Substitutions in a minibinder against a Francisella halioticida calcium-binding protein

The target is a calcium-binding protein from Francisella halioticida.

Target sequence: MVKALNGGDNTIEGGSGNDRIETGAGSDMLSGGEGDDVIKAGARNDIITGGQCDDSLAGGAGSDTYEYSSGDGNDTINLAGDGSTDILKLNDISKDDILFSRVDNDLQINFQDQLSSIIVDDYFESQL

Starting binder sequence: RIRFQQNPPPNPYKKFTIIIIFRDDDDDDYFDDDDDDDDEIIITVEIWYYPDGRVYADLEIDAEDEDDEEDALEFLLRFLKFYLSLLNQ

A model of the two together, with the target as the first chain:
């Protein structure tokens, strides 16, 4: 467990093992590393790298950037519905491997050659 | 450069941008010391979701030559099929 709930800009790396990283306000740079990690970045614009294996990522409020590369496994992203722009950067992944779909209210991105996916949880949730 | 863009309505609930970055290796220039073999093709996908359930999407392909743009056409068609499926929901 790593918590940095101050308002400062933090850089945190979980390393190996299943880590839980939680930050507060501030523009933070968070990396889970190896293992199934849980990252919650809080407020402001954060940069989040889940790393290898299956990670659960929540940037929180603000415009957050998630980085995903070949070999990063099955990740889940939870976006705040605050009207800000969140960015997913896909590196070293062939466009021919990428399939978009909607499954229930989830936005799902499948990477065929990697046999992995990113699930953006409840992205299509209405606010009626 | 290829864009599929409409004027989106204001005030989306969620705005998600997907940036796909890959290198295009041209085999007609092998074994040289060309420092531009980092030619990138960038595909930018925007998916906007609105409180009333509407979806808006845009796609941009930014490539240096026409062969790279033509190579990305299949991606465009798969994305368009996905986008149209969302509109029929």
């Amino acid at each position: 467990m790593v918590k940095a709930l101050n308002g400062g800009d933090n850089t945190i790396e979980g390393g190996s093992g299943n880590d839980r990283i939680e930050t507060g306000a501030g523009s933070d740079m968070l990396s889970g590393g190896e293992g199934d990690d849980v990252i919650k970045a809080g407020a402001r614009n954060d940069i989040i790298t889940g790393g290898q294996c299956d990670d659960s990522l929540a940037g929180g409020a603000g415009s957050d950037t998630y980085e995903y590369s070949s070999g990063d496994g099955n990740d889940t992203i939870n976006l705040a519905g605050d009207g800000s722009t969140d960015i997913l950067k896909l590196n070293d992944i062939s466009k021919d491997d990428i399939l978009f779909s909607r499954v229930d209210n989830d936005l799902q991105i499948n990477f065929q050659d990697q046999l992995s996916s990113i699930i953006v949880d409840d992205y299509f949730e209405s606010q009626l | 450069r290829i864009r599929f863009q409409q004027n989106p309505p204001p005030n989306p609930y969620k705005k998600f941008t997907i940036i796909i970055i890959f290198r295009d290796d041209d085999d007609d220039d092998y074994f040289d010391d060309d420092d531009d073999d980092d030619d990138e093709i960038i595909i930018t996908v925007e998916i906007w979701y609105y409180p009333d359930g509407r979806v808006y999407a845009d796609l941009e392909i930014d490539a240096e030559d026409e062969d790279d743009e033509e190579d990305a056409l299949e991606f465009l068609l798969r994305f368009l099929k996905f986008y149209l499926s969302l509109l029929n929901q």

All structures and binding outcomes here come from prediction, and none is measured.

Problem 1. What does p.Phe16Tyr do in the starting binder's second strand?

Solution. It is predicted to diminish binding. Phe16 rests against the target's Leu79, Asp86, Leu88, Leu107, Val120 and Tyr123. With tyrosine the binder shifts, and the residue instead touches the target's Gly81 and Tyr123 and hydrogen-bonds to the Asp122 backbone. The mostly nonpolar pocket probably accommodates a hydroxyl poorly. The starting design remains the running best.

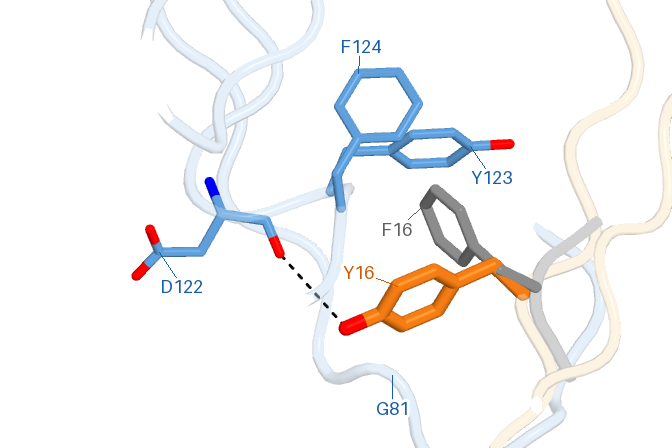
p.Phe16Tyr near target Gly81, Asp122, Tyr123 and Phe124, with the old binder laid onto the new pose, the old side chain gray, the new orange and target residues blue. Dashes in these pictures mark polar contacts in a single prediction; the discussion ignores those that don't recur across predictions.

Problem 2. How does the binder fare with p.Ile20Val in strand 2 and p.Phe79Tyr in the helix?

Solution. Predicted binding is about the same, and neither is kept. Valine retains the target's Ile98 but loses Leu90, while Tyr79 meets the target's Phe100 as phenylalanine did. Both conservative changes seem tolerated.

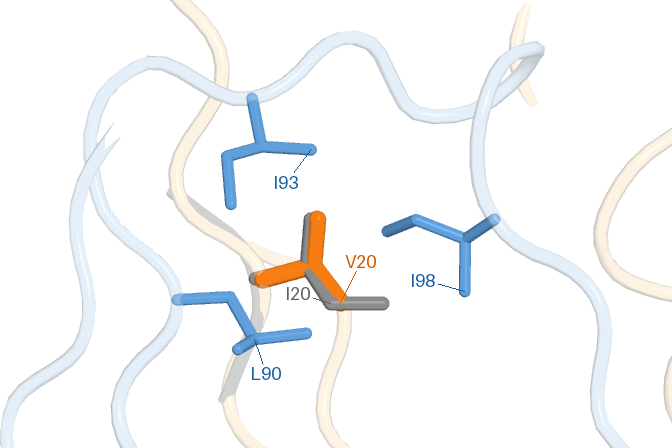
p.Ile20Val with target Leu90, Ile93 and Ile98.

Problem 3. What follows from p.Tyr13His in strand 2 with p.Tyr49Glu in strand 3?

Solution. The pair is predicted to leave binding roughly level and is set aside. His13 loses the target's Gln127 but adds a hydrogen bond to its Gly81 backbone. Glu49 keeps the target's Tyr123 while giving up Phe124, Glu125 and Ser126. Gains and losses may offset each other.

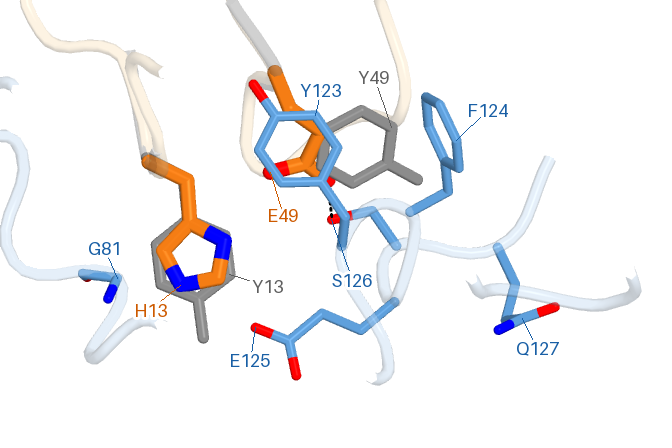
p.Tyr13His and p.Tyr49Glu with target Gly81 and Tyr123 through Gln127.

Problem 4. What is the effect of p.Val55Trp in strand 4?

Solution. This trial is predicted to diminish binding and is discarded. Val55 touches the target's Phe124, whereas tryptophan finds no lasting contact. The large ring probably cannot fit where valine sits.

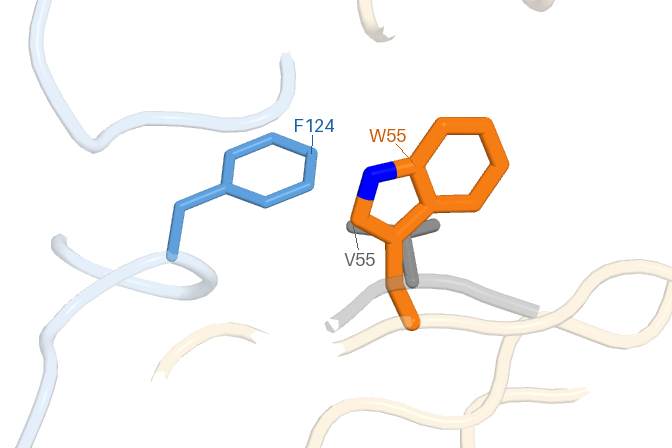
p.Val55Trp with target Phe124.

Problem 5. What does p.Phe16Leu do in strand 2?

Solution. It is predicted to boost binding and becomes the running best. Leucine keeps the target's Leu79, Asp86 and Tyr123 but no longer reaches Leu88, Leu107 or Val120. Meanwhile the target's Glu125 gains a hydrogen bond from binder Tyr13 and a salt bridge from binder Lys14. A smaller side chain that stays nonpolar may let the strand settle more comfortably.

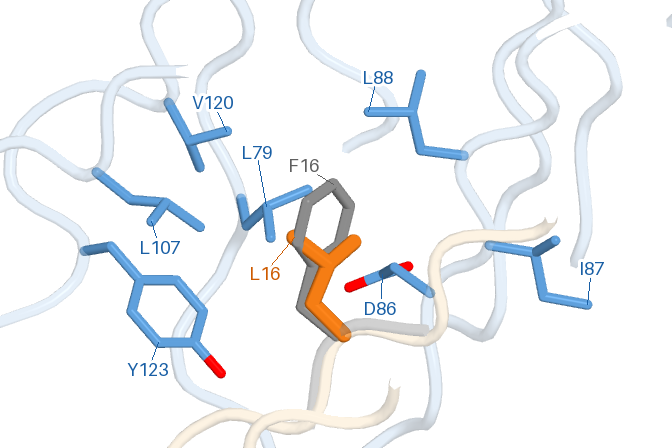
p.Phe16Leu with target Leu79, Asp86, Ile87, Leu88, Leu107, Val120 and Tyr123.

Problem 6. How does the running best respond to p.Tyr13Leu in strand 2 with p.Val45Asn in strand 3?

Solution. Together they are predicted to diminish binding, so both are dropped. Leucine cannot make tyrosine's hydrogen bonds to the target's Glu125 and Gln127, and the salt bridge from binder Lys14 disappears. Position 45 only grazes the target's Phe100 either way, though a polar amide may suit that nonpolar neighborhood poorly. The trial cannot separate these effects.

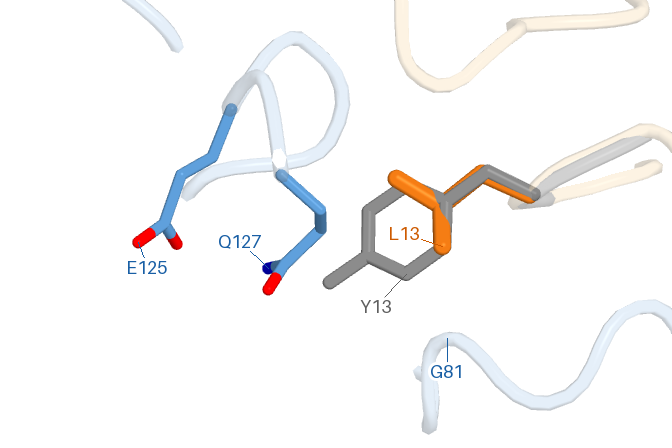
p.Tyr13Leu with target Gly81, Glu125 and Gln127.

Problem 7. What happens with p.Asp52Ser in a binder loop?

Solution. Predicted binding holds steady, and Asp52 stays. Neither side chain makes lasting contact with the target, which probably explains why removing the charge matters little.

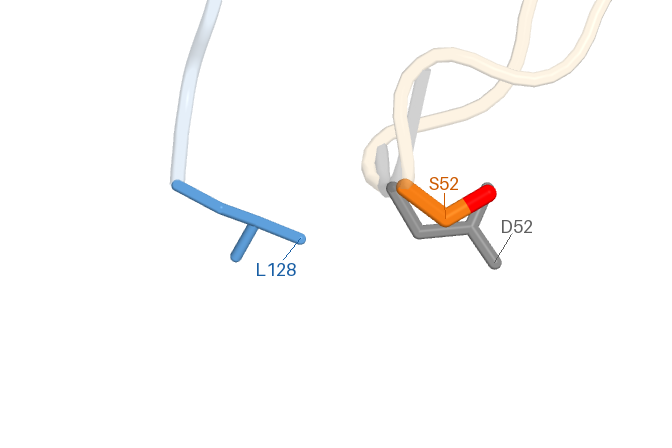
p.Asp52Ser with target Leu128.

Problem 8. What does p.Ile20Val do alone in strand 2?

Solution. It is predicted to leave binding essentially unchanged and is not adopted. Here valine reaches the target's Leu90 and Ile98 just as isoleucine does, so the extra carbon appears dispensable.

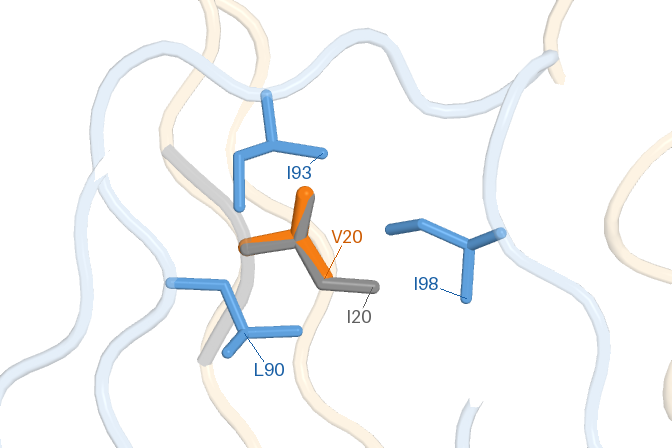
p.Ile20Val with target Leu90, Ile93 and Ile98.

Problem 9. What is the effect of p.Ile18Ser in the middle of strand 2?

Solution. It is predicted to diminish binding sharply and is rejected. Ile18 nestles among the target's Leu88, Leu90 and Phe100. With serine, the binder cannot be placed reliably, so no new contacts can be described. A small polar residue presumably leaves this hydrophobic site unfilled.

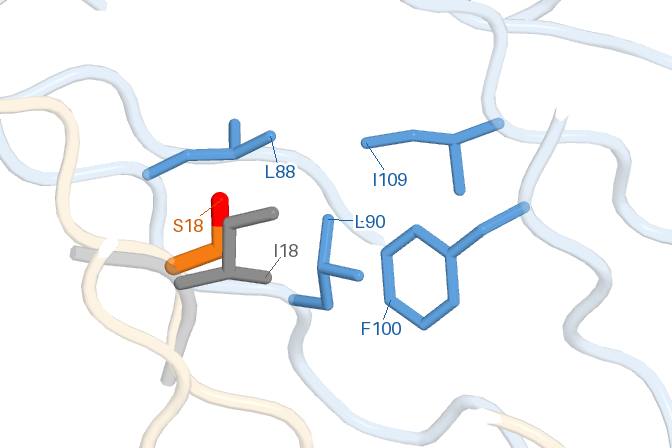
p.Ile18Ser with target Leu88, Leu90, Phe100 and Ile109, the variant laid onto the earlier design's pose.

Problem 10. What comes of p.Tyr13Leu in strand 2 with p.Asp24Tyr in a loop?

Solution. Predicted binding barely moves, and neither is retained. Leu13 again loses the side-chain hydrogen bonds to the target's Glu125 and Gln127, while position 24 has no steady target contact before or after. This suggests that p.Val45Asn contributed to the decline in trial 6, although Tyr24 could be compensating here.

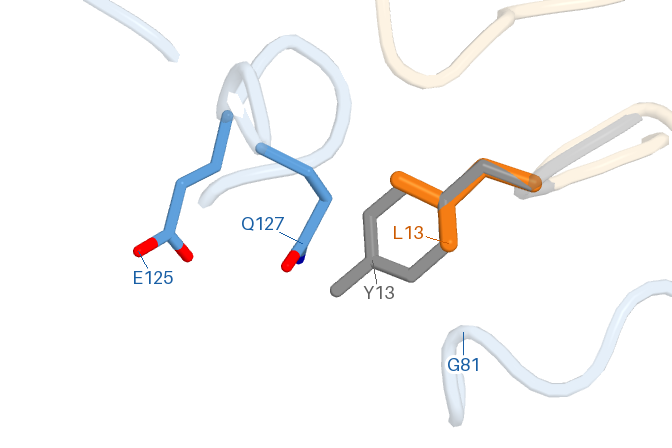
p.Tyr13Leu with target Gly81, Glu125 and Gln127.

Problem 11. How does the binder fare with p.Thr17Ile in strand 2 and p.Glu74Pro in the helix?

Solution. The pair is predicted to boost binding, and both join Leu16 in the running best. Ile17 preserves the backbone hydrogen bonds to the target's Asp86 and Leu88 and adds contact with its Thr85. Pro74 makes no steady target contact but removes a negative charge near the target's Asp96. Added packing, relieved repulsion or both could be responsible.

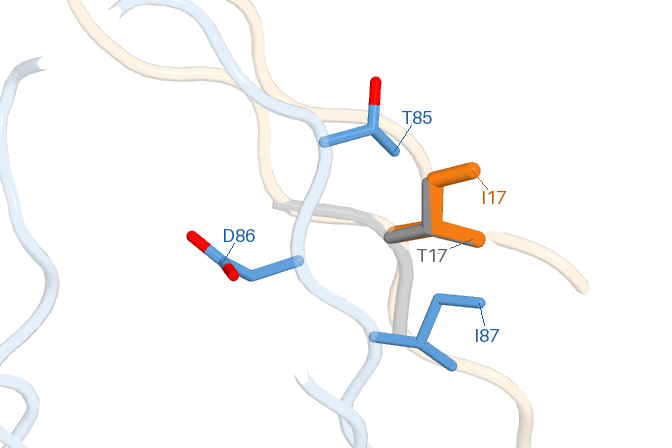
p.Thr17Ile with target Thr85, Asp86 and Ile87.

Problem 12. What do p.Glu40Leu and p.Tyr49Ala do together in strand 3?

Solution. They are predicted to diminish binding and are abandoned. Ala49 still touches the target's Tyr123, but loses the packing on Phe124 and the hydrogen bonds to the Phe124 and Glu125 backbone. Neither residue at position 40 engages the target, making the lost tyrosine the likelier, though unproven, cause.

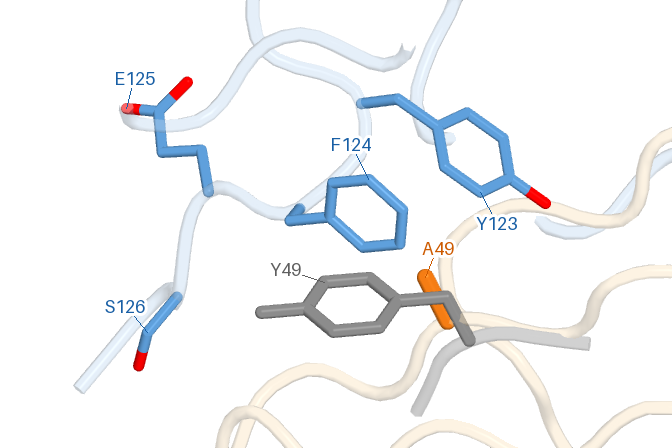
p.Tyr49Ala with target Tyr123, Phe124, Glu125 and Ser126.

Problem 13. What results from p.Phe22Thr at the end of strand 2?

Solution. Binding is predicted to stay comparable, and Phe22 remains. The ring lies against the target's Ile93 and Ser94, whereas threonine touches Lys95 and hydrogen-bonds to the backbone of Ile93 and Lys95. Polar contacts apparently can replace packing here.

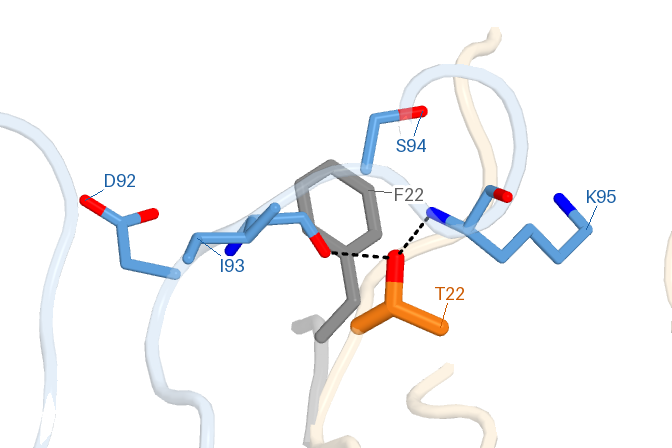
p.Phe22Thr with target Asp92, Ile93, Ser94 and Lys95.

Problem 14. What is the effect of p.Ile19Lys in strand 2 with p.Trp48Tyr in strand 3?

Solution. No appreciable change in binding is predicted, so neither is carried forward. Lys19 gives up packing on the target's Ile87 and Lys89 but keeps the backbone hydrogen bonds to Leu88 and Leu90. Either ring at position 48 merely brushes the target's Tyr123. Position 19 seems to contribute mainly through its backbone.

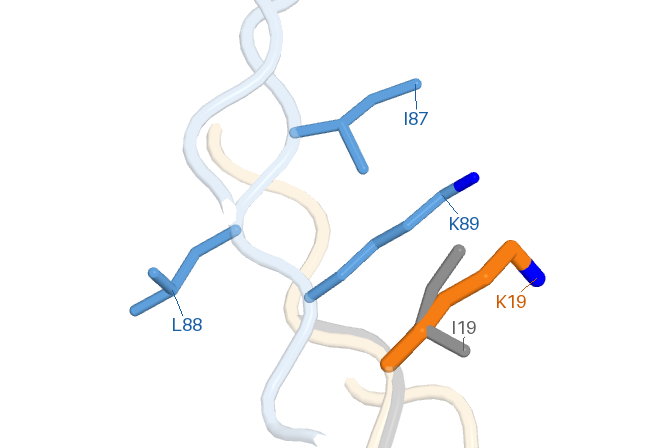
p.Ile19Lys with target Ile87, Leu88 and Lys89.

Problem 15. What does p.Pro12Tyr do in the loop before strand 2?

Solution. It is predicted to leave binding much as it was, and Pro12 stays. Proline hardly reaches the target's Gly83, while tyrosine lies against Gly83 and Ser84 and hydrogen-bonds to Thr85 and the Gly83 backbone. Binder Ile47, however, loses the target's Leu107. Extra contacts on this polar edge may be worth little.

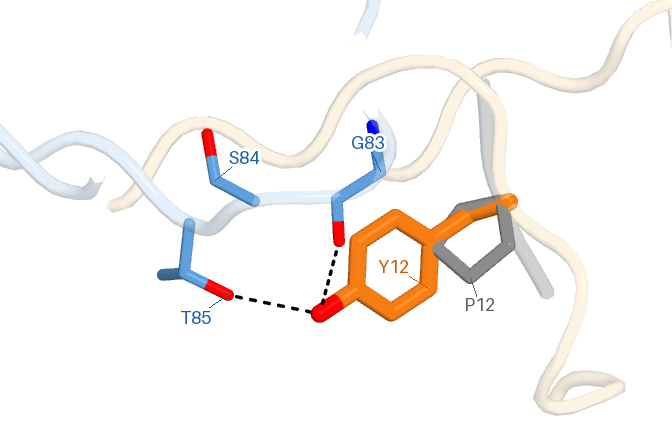
p.Pro12Tyr with target Gly83, Ser84 and Thr85.

Problem 16. What follows from p.Phe79Leu in the helix?

Solution. Leucine is predicted to diminish binding and is not kept. Both side chains touch the target's Phe100, so the contacts alone do not explain this. Since tyrosine is tolerated in trial 2, an aromatic ring may fit best.

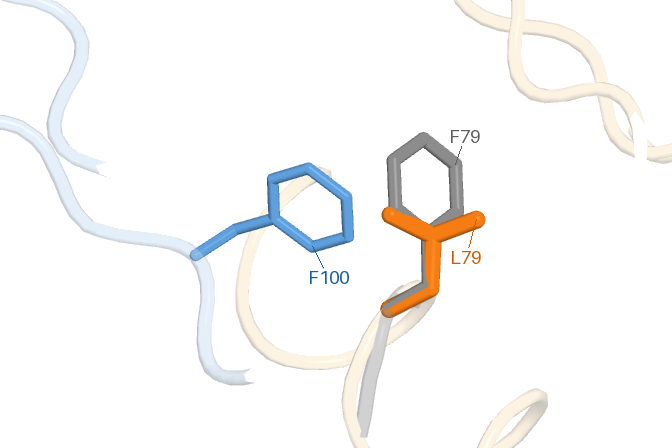
p.Phe79Leu with target Phe100.

Problem 17. How does the running best respond to p.Ile17Val in strand 2?

Solution. Predicted binding is similar, and Ile17 stays. Valine loses the target's Thr85 but keeps the backbone bonds to Asp86 and Leu88. The Thr85 contact therefore seems unlikely to explain the gain in trial 11, leaving the change at position 74 or the loss of threonine's hydroxyl as candidates.

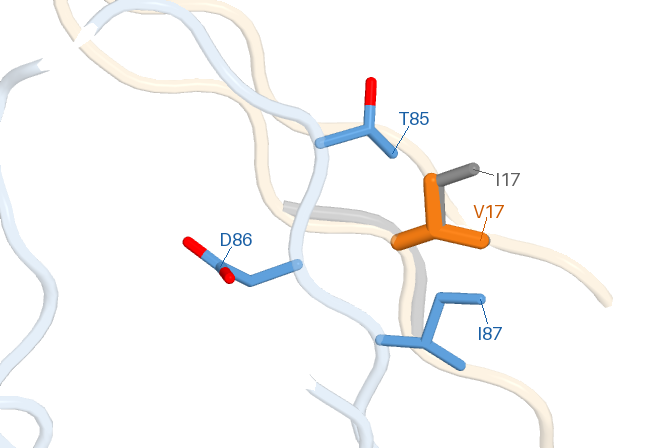
p.Ile17Val with target Thr85, Asp86 and Ile87.

Problem 18. What comes of p.Tyr13Lys in strand 2 with p.Tyr49Ile in strand 3?

Solution. This combination is predicted to diminish binding and is dropped. Lys13 forms a salt bridge with the target's Glu125 but loses Gln127. Ile49 still touches the target's Tyr123 and Phe124, yet has no hydroxyl for the Phe124 and Glu125 backbone. Either substitution could be responsible.

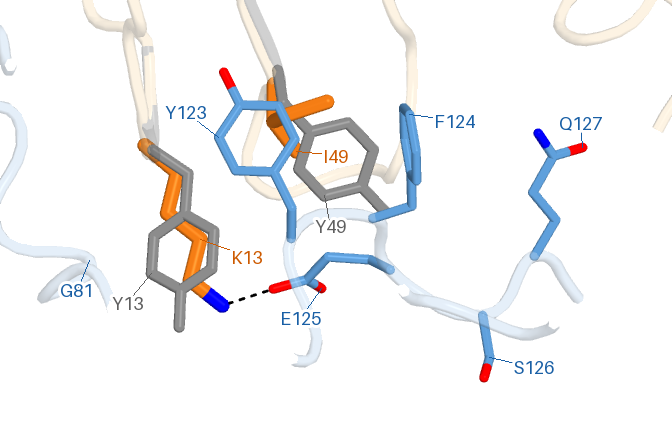
p.Tyr13Lys and p.Tyr49Ile with target Gly81 and Tyr123 through Gln127.

Problem 19. What is the effect of p.Ile20Trp in strand 2?

Solution. It is predicted to diminish binding, leaving the running best in place. Tryptophan keeps the target's Leu90 and Ile98 and adds Lys95, but binder Ile21 loses its backbone hydrogen bonds to the target's Leu90 and Asp92. The bulky ring probably pries the paired strands apart.

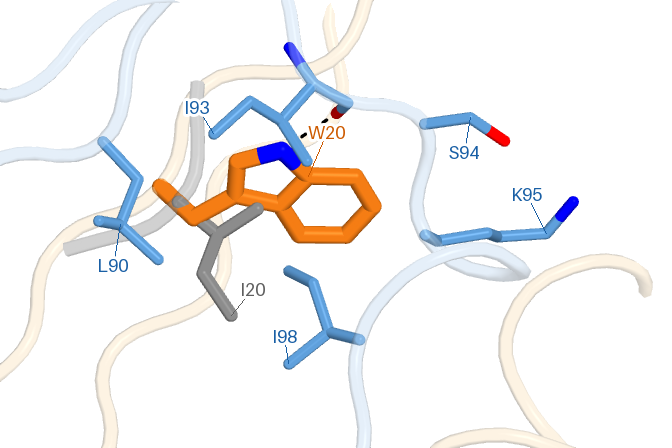
p.Ile20Trp with target Leu90, Ile93, Ser94, Lys95 and Ile98.

The best design overall comes from trial 11 and carries p.Phe16Leu, p.Thr17Ile and p.Glu74Pro. It is predicted to bind far better than the starting design, with a confidently modelled interface.

Final binder sequence: RIRFQQNPPPNPYKKLIIIIIFRDDDDDDYFDDDDDDDDEIIITVEIWYYPDGRVYADLEIDAEDEDDEEDALPFLLRFLKFYLSLLNQ

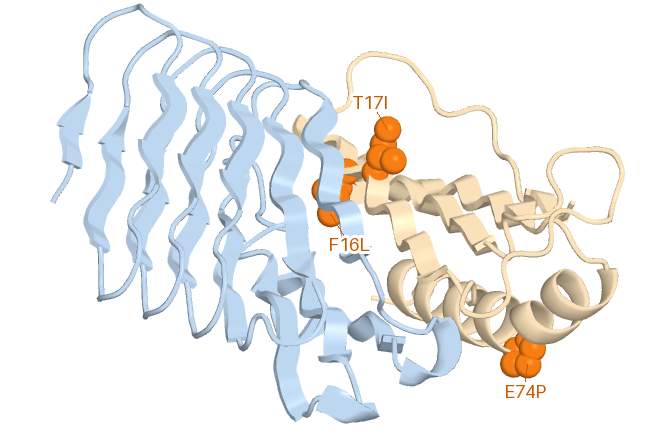
The final complex, with the target pale blue, the binder pale orange and side chains that differ from the start as orange spheres.

The predictions favor a binder whose second strand pairs backbone to backbone with the target from Asp86 to Asp92 and presents modest nonpolar side chains: leucine at 16, isoleucine at 18, and isoleucine or valine at 20. They also favor an aromatic ring at binder position 79 against the target's Phe100, and valine over tryptophan at 55 against its Phe124. Binder Tyr49 is probably worth keeping, although it is only changed in pairs and one such pair is neutral. Binder positions 12, 17, 19, 22 and 52 allow some latitude, and avoiding negative charge near the target's Asp96 may help. Above all, the predictions disfavor a small polar residue at 18, along with tyrosine at 16 and bulk at 20 that disturbs the strand pairing.